The target was the bacterial chaperone IpgE, with this sequence: MEDLADVICRALGIPLIDIDDQAIMLDDDVLIYIEKEGDSINLLCPFCALPENINDLIYALSLNYSEKICLATDDEGGNLIARLDLTGINEFEDVYVNTEYYISRVRWLKDEFARRMKGY

The starting binder was an antibody Fv, with these heavy and light chains: VH: EVQLVESGGGLVQPGRSLRLSCTASGFTFKIYRMDWVRQAPGKGLEWVAEIFNPNGFIHTEYAESVKGRFTISRDDSKSIVYLQMNSLRTEDTALYYCTRAFVQLRRGRFTYAMDVWGKGTTVTVSS VL: DIQMTQSPSSVSASVGDRVTITCRASQSIRSVLNWYQQKPGKAPKLLIYKASTLQSGVPSRFSGSGSGTDFTLTISSLQPEDFASYFCQQSFSSVSTFGGGTKVEME

The site lay mostly on the target's strands. It had a hydrophobic patch, including Y33, L44, P46 and I81, bordered by acids such as D21, E37, D75 and E76. The heavy chain made most of the contacts, chiefly through CDR-H3.

I'll number each chain sequentially and mark antibody residues as heavy or light, so unmarked residues are the target's. Every structure and outcome here came from a structural model, so take them as plausible predictions that no experiment has checked.

## Heavy P54I

Let's begin in CDR-H2, where heavy P54 rested against target P46. Swapping it for isoleucine was predicted to be tolerated, with no real gain, and the starting design stayed. The isoleucine met the same proline, though heavy F57 lost C48 and heavy F110 lost N79. Either nonpolar side chain could apparently cover this spot.

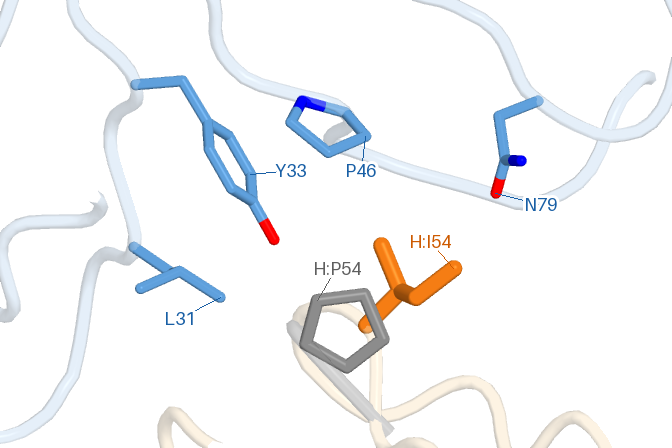
Heavy P54I near L31, Y33, P46 and N79, with the old side chain gray, the new one orange and target residues blue. Dashes in these pictures mark polar contacts in a single prediction; the description keeps to bonds found in a majority of the models.

## Heavy I31N/light S93F

Next came a pair of swaps. Heavy I31 had lain against A23, M25 and L31, while light S93 only grazed E76. This design was a much poorer predicted binder. The asparagine kept just M25, the phenylalanine still hardly reached E76, and heavy R109 lost its packing there. I suspect a polar amide suited the nonpolar surface around M25 badly, but neither swap was tested alone.

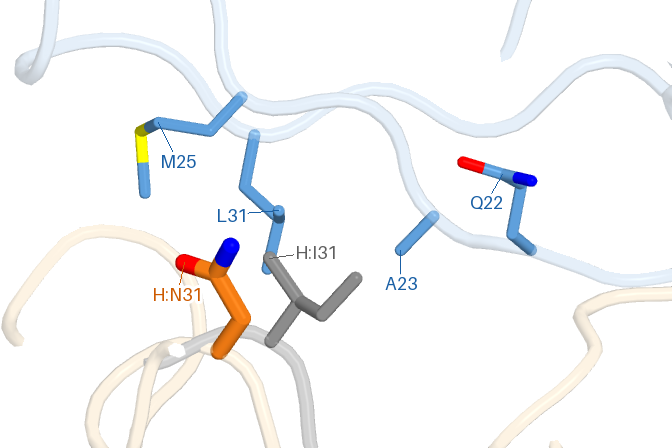
Heavy I31N beside target Q22, A23, M25 and L31.

## Heavy L105N

In CDR-H3, heavy L105 nestled among Y33, L44 and I81. Asparagine in its place was predicted to be severely damaging. The model could not place this design reliably, so I have no new contacts to describe. Asparagine is close to leucine in size, but burying its amide without hydrogen-bond partners would probably be costly.

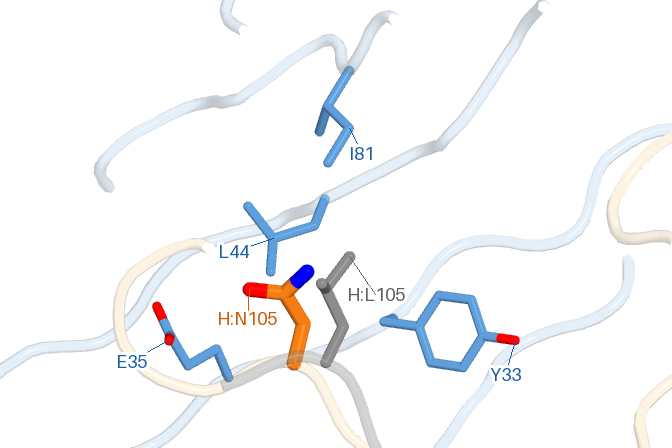
Heavy L105N with target Y33, E35, L44 and I81.

## Heavy L105A/R106P

Here that leucine became alanine and its neighbour became proline. Heavy R106 had made a salt bridge with E37 and a hydrogen bond to the K36 backbone. The result was a far poorer predicted binder. Alanine merely brushed Y33, E35 and L44, and proline scarcely met E35. Heavy N55 gained K110 and heavy F57 gained P46, but these contacts seemingly could not replace the grip of two adjacent loop residues.

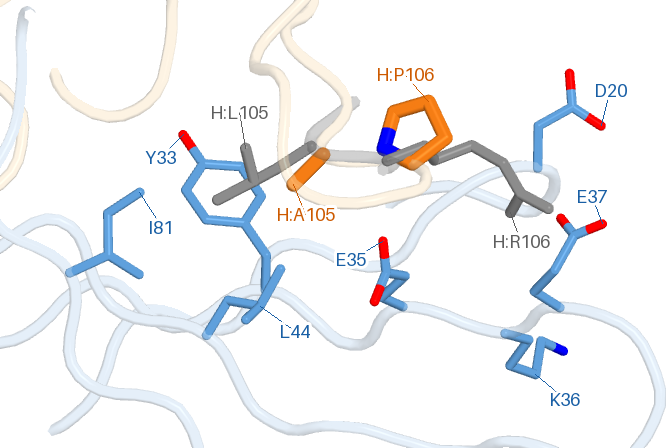
Heavy L105A/R106P amid target Y33, E35, K36, E37, L44 and I81.

## Heavy L105A

What about alanine alone, in place of the leucine that touched Y33, L44 and I81? It was predicted to be damaging, though less so than the pair. Alanine held on to Y33 only, while heavy F110 traded N79 for I81 and heavy F57 picked up P46 and N79. A methyl group probably left the patch underfilled, and the comparison suggested that the proline had added harm of its own.

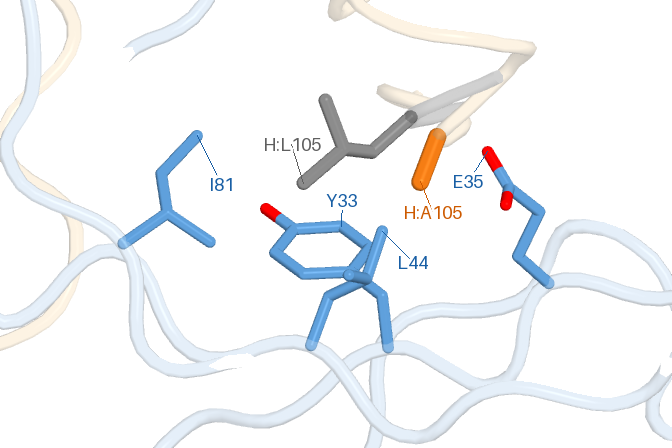
Heavy L105A with target Y33, E35, L44 and I81.

## Heavy L105K

The same leucine, with the same three partners, was then swapped for lysine. That gave a much poorer predicted binder, with no dependable bound arrangement. Lysine had the length to reach, but it would probably have carried a charge into hydrophobic surroundings.

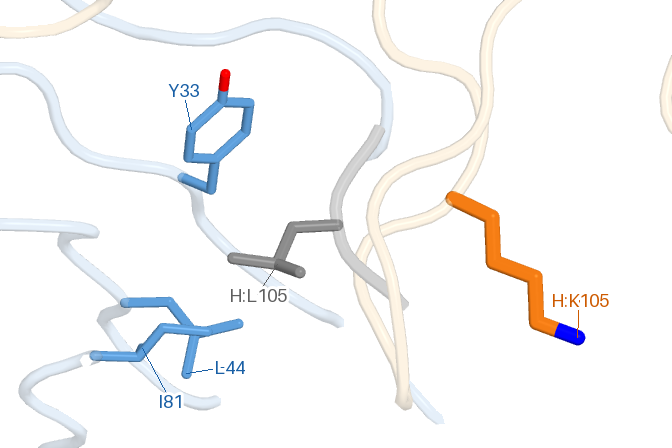
Heavy L105K laid onto the earlier design's pose, with target Y33, L44 and I81.

## Heavy R106Q

This design changed only heavy R106, the arginine that bonded to E37 and the K36 backbone. Glutamine was predicted to be tolerated, leaving things about level, and it was not carried forward. Both bonds disappeared, and only a glancing contact with E35 remained. Perhaps those bonds were worth little here, as often happens when water competes for polar groups.

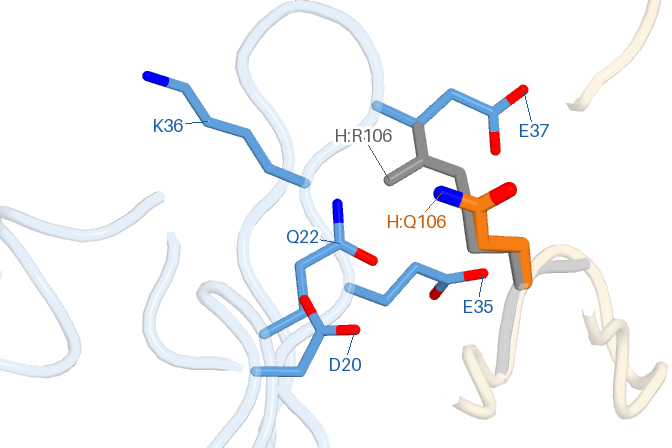
Heavy R106Q near target D20, Q22, E35, K36 and E37.

## Heavy N55R

Back in CDR-H2, heavy N55 leaned on P46 and F47 and hydrogen-bonded to the P46 backbone. With arginine there, the antibody was a poorer predicted binder. The arginine touched both residues but lacked the hydrogen bond, and packing was also lost between heavy R109 and E76 and between heavy F110 and N79. The short amide probably met that backbone at a distance that did not suit arginine.

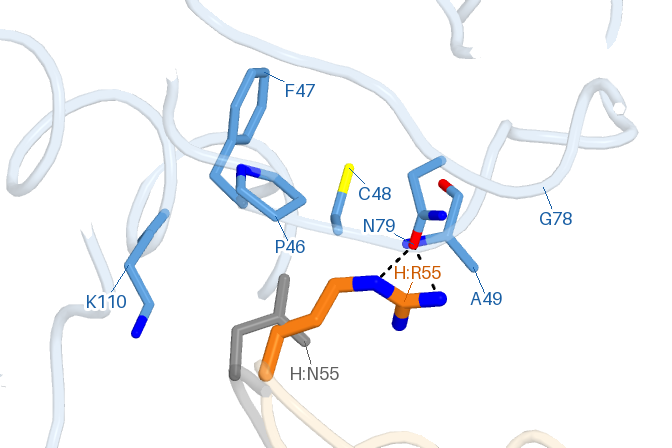
Heavy N55R among target P46, F47, C48, N79 and K110.

## Heavy V103F/light R30G

Heavy V103 sat against Y33, and light R30 just skimmed D75. Swapping them for phenylalanine and glycine was predicted to be strongly damaging, so the starting design remained the best design so far. No trustworthy pose emerged. The larger ring may have crowded Y33, although I can't separate that from removing a positive charge near D75.

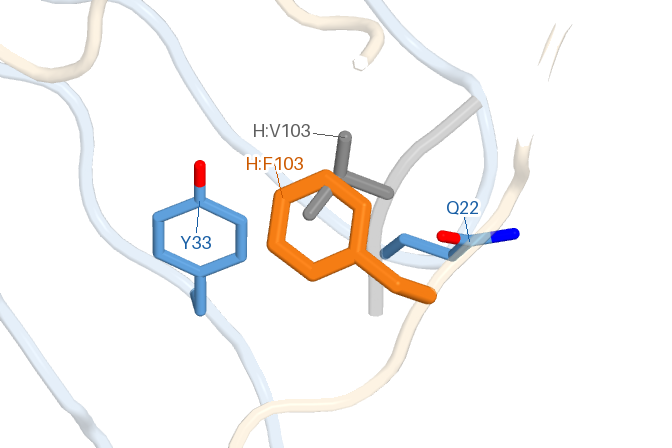
Heavy V103F beside target Q22 and Y33.

## Heavy G108E

Heavy G108 made a backbone-to-backbone hydrogen bond with D75. Giving it a glutamate side chain produced neither a better nor a poorer predicted binder, and the swap was not kept. The backbone bond survived, the glutamate lay against D75, and heavy N55 reached K110. There was evidently room for a side chain, though repulsion between the acids may have cancelled the extra packing.

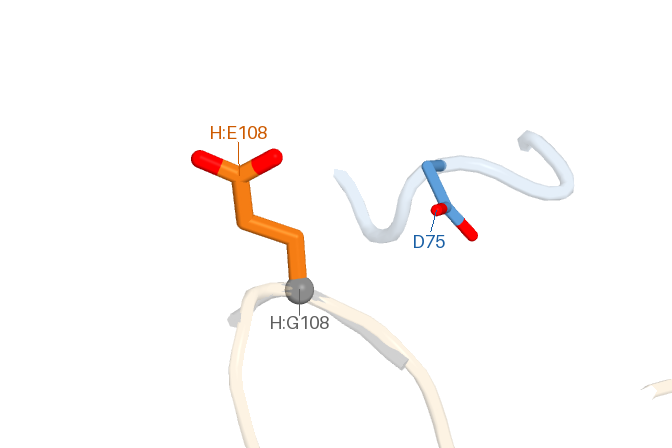
Heavy G108E next to target D75.

## Heavy R107N/G108R

Now the glycine bonded to D75 became arginine, while heavy R107, whose backbone bonded to E35, became asparagine. The pair was predicted to be advantageous, and this became the best design so far.

Both backbone bonds persisted. The new arginine lay along D74 and D75 and hydrogen-bonded to the T73 backbone. Farther away, heavy K30 gained a salt bridge with D28, and heavy N55 gained packing and a hydrogen bond with K110. Moving the positive charge toward that acidic loop plausibly helped, but the credit belongs to the two swaps together.

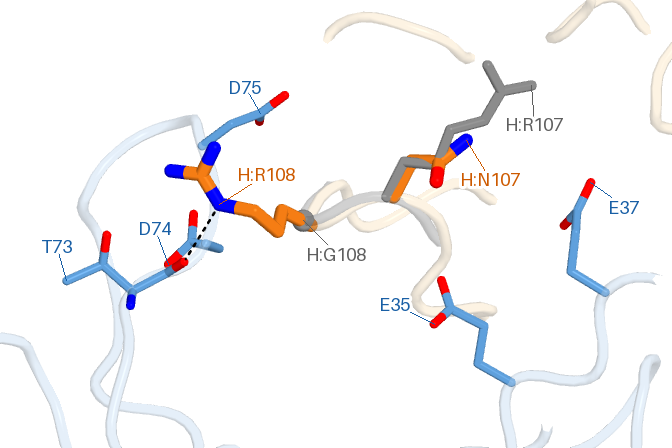
Heavy R107N/G108R with target E35, E37, T73, D74 and D75.

## Heavy Q104I

In that new background, heavy Q104 rested against D21. Isoleucine there made a better predicted binder, so it joined heavy R107N/G108R in the best design so far. It touched D21 too, and heavy F110 gained a contact with I81. The local contact doesn't explain the gain, but a branched side chain may have steadied the loop over the hydrophobic patch.

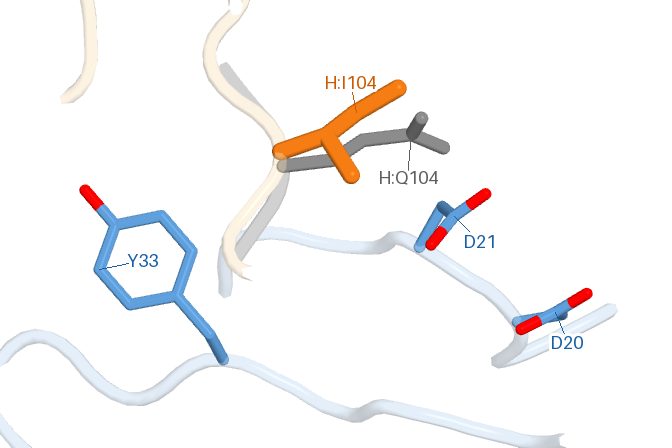
Heavy Q104I near target D20, D21 and Y33.

## Heavy K30Y/V103L

At this point heavy K30 touched M25 and held D28 through a salt bridge and a hydrogen bond to its backbone, while heavy V103 still met Y33. Tyrosine and leucine together were predicted to be highly damaging, and the pose became uncertain. Losing the lysine's charge could have been responsible, as could crowding at Y33. Both designs that enlarged heavy V103 fared badly, but each carried a second swap.

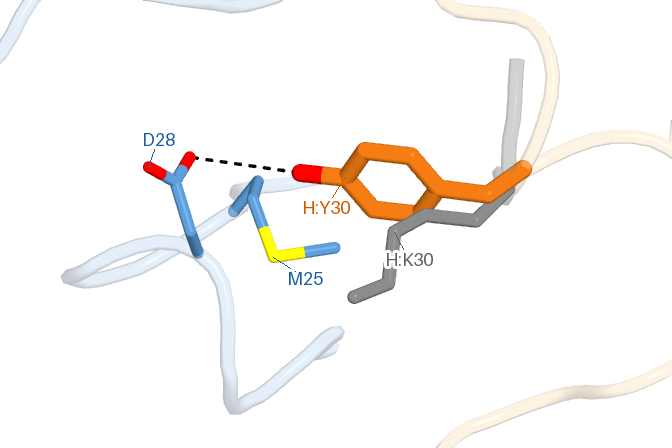
Heavy K30Y beside target M25 and D28.

## Heavy F57L

Heavy F57 had by now spread across P46, F47, C48, A49 and N79. Leucine was predicted to be tolerated but brought no advantage, so phenylalanine stayed. The leucine kept P46, F47 and C48, while heavy N55 and heavy F110 lost some packing. Covering that central stretch with a hydrophobic group was apparently enough.

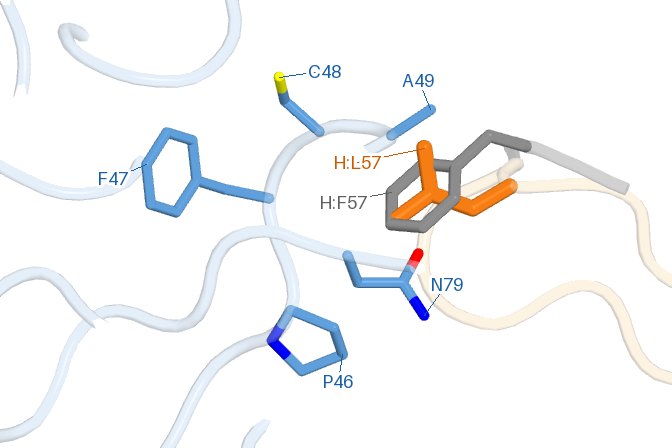
Heavy F57L with target P46, F47, C48, A49 and N79.

## Heavy R106Y

In the best design so far, heavy R106 formed salt bridges with D20, D21 and E37, lay against E35 and bonded to the K36 backbone. Swapping it for tyrosine gave a far poorer predicted binder. The tyrosine found no lasting partner, heavy I104 lost D21, and heavy R108 lost D74 and the T73 backbone. Why, when glutamine had been tolerated? The arginine had more partners by now, and a bulky ring may also have disturbed the loop where a flexible amide had not.

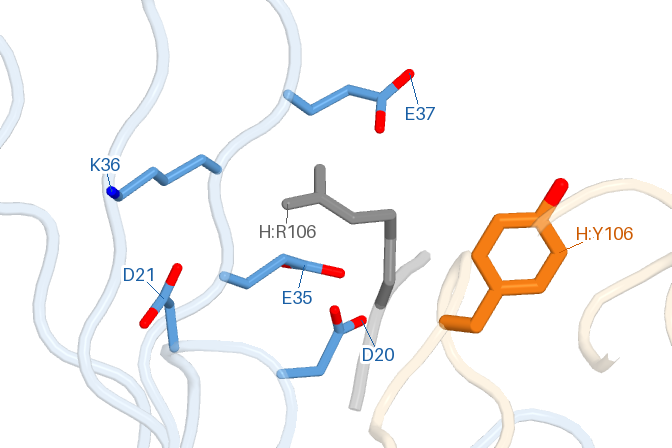
Heavy R106Y near target D20, D21, E35, K36 and E37.

## What the predictions favored

The best design overall carried heavy Q104I/R107N/G108R and was a far better predicted binder than the starting antibody. Its sequences were: VH: EVQLVESGGGLVQPGRSLRLSCTASGFTFKIYRMDWVRQAPGKGLEWVAEIFNPNGFIHTEYAESVKGRFTISRDDSKSIVYLQMNSLRTEDTALYYCTRAFVILRNRRFTYAMDVWGKGTTVTVSS VL: DIQMTQSPSSVSASVGDRVTITCRASQSIRSVLNWYQQKPGKAPKLLIYKASTLQSGVPSRFSGSGSGTDFTLTISSLQPEDFASYFCQQSFSSVSTFGGGTKVEME

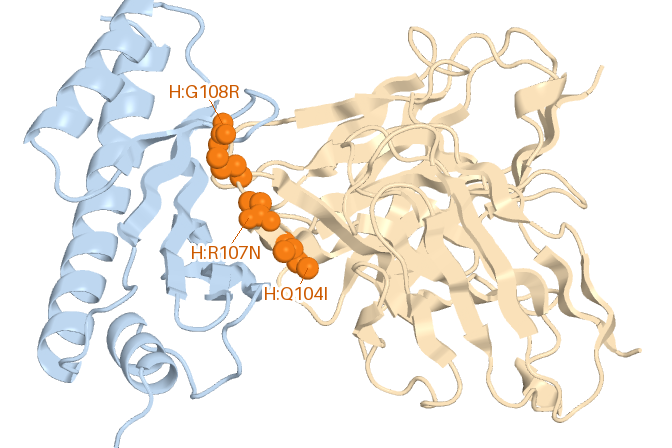
The whole final complex, with IpgE pale blue, the antibody pale orange and the side chains of heavy Q104I/R107N/G108R as orange spheres.

So what did IpgE want? The predictions favored a CDR-H3 that covered the patch around Y33, L44 and I81 with hydrophobic side chains: heavy V103, heavy F110 and, on the clearest evidence, heavy L105. Isoleucine was preferred to glutamine at heavy 104.

Around that core, they favored positive charges facing the target's acids. Heavy R106 met D20, D21 and E37, while heavy R108, introduced together with heavy N107, joined heavy R109 along D74 to E76. In CDR-H2, they favored a short hydrogen-bonding side chain at heavy 55, and accepted other nonpolar residues at heavy 54 and 57.

They argued against a small, polar or charged residue at heavy 105, arginine at heavy 55, and tyrosine or probably proline at heavy 106. More tentatively, since those swaps came in pairs, they also argued against enlarging heavy V103, making heavy I31 polar or taking the charge from heavy K30.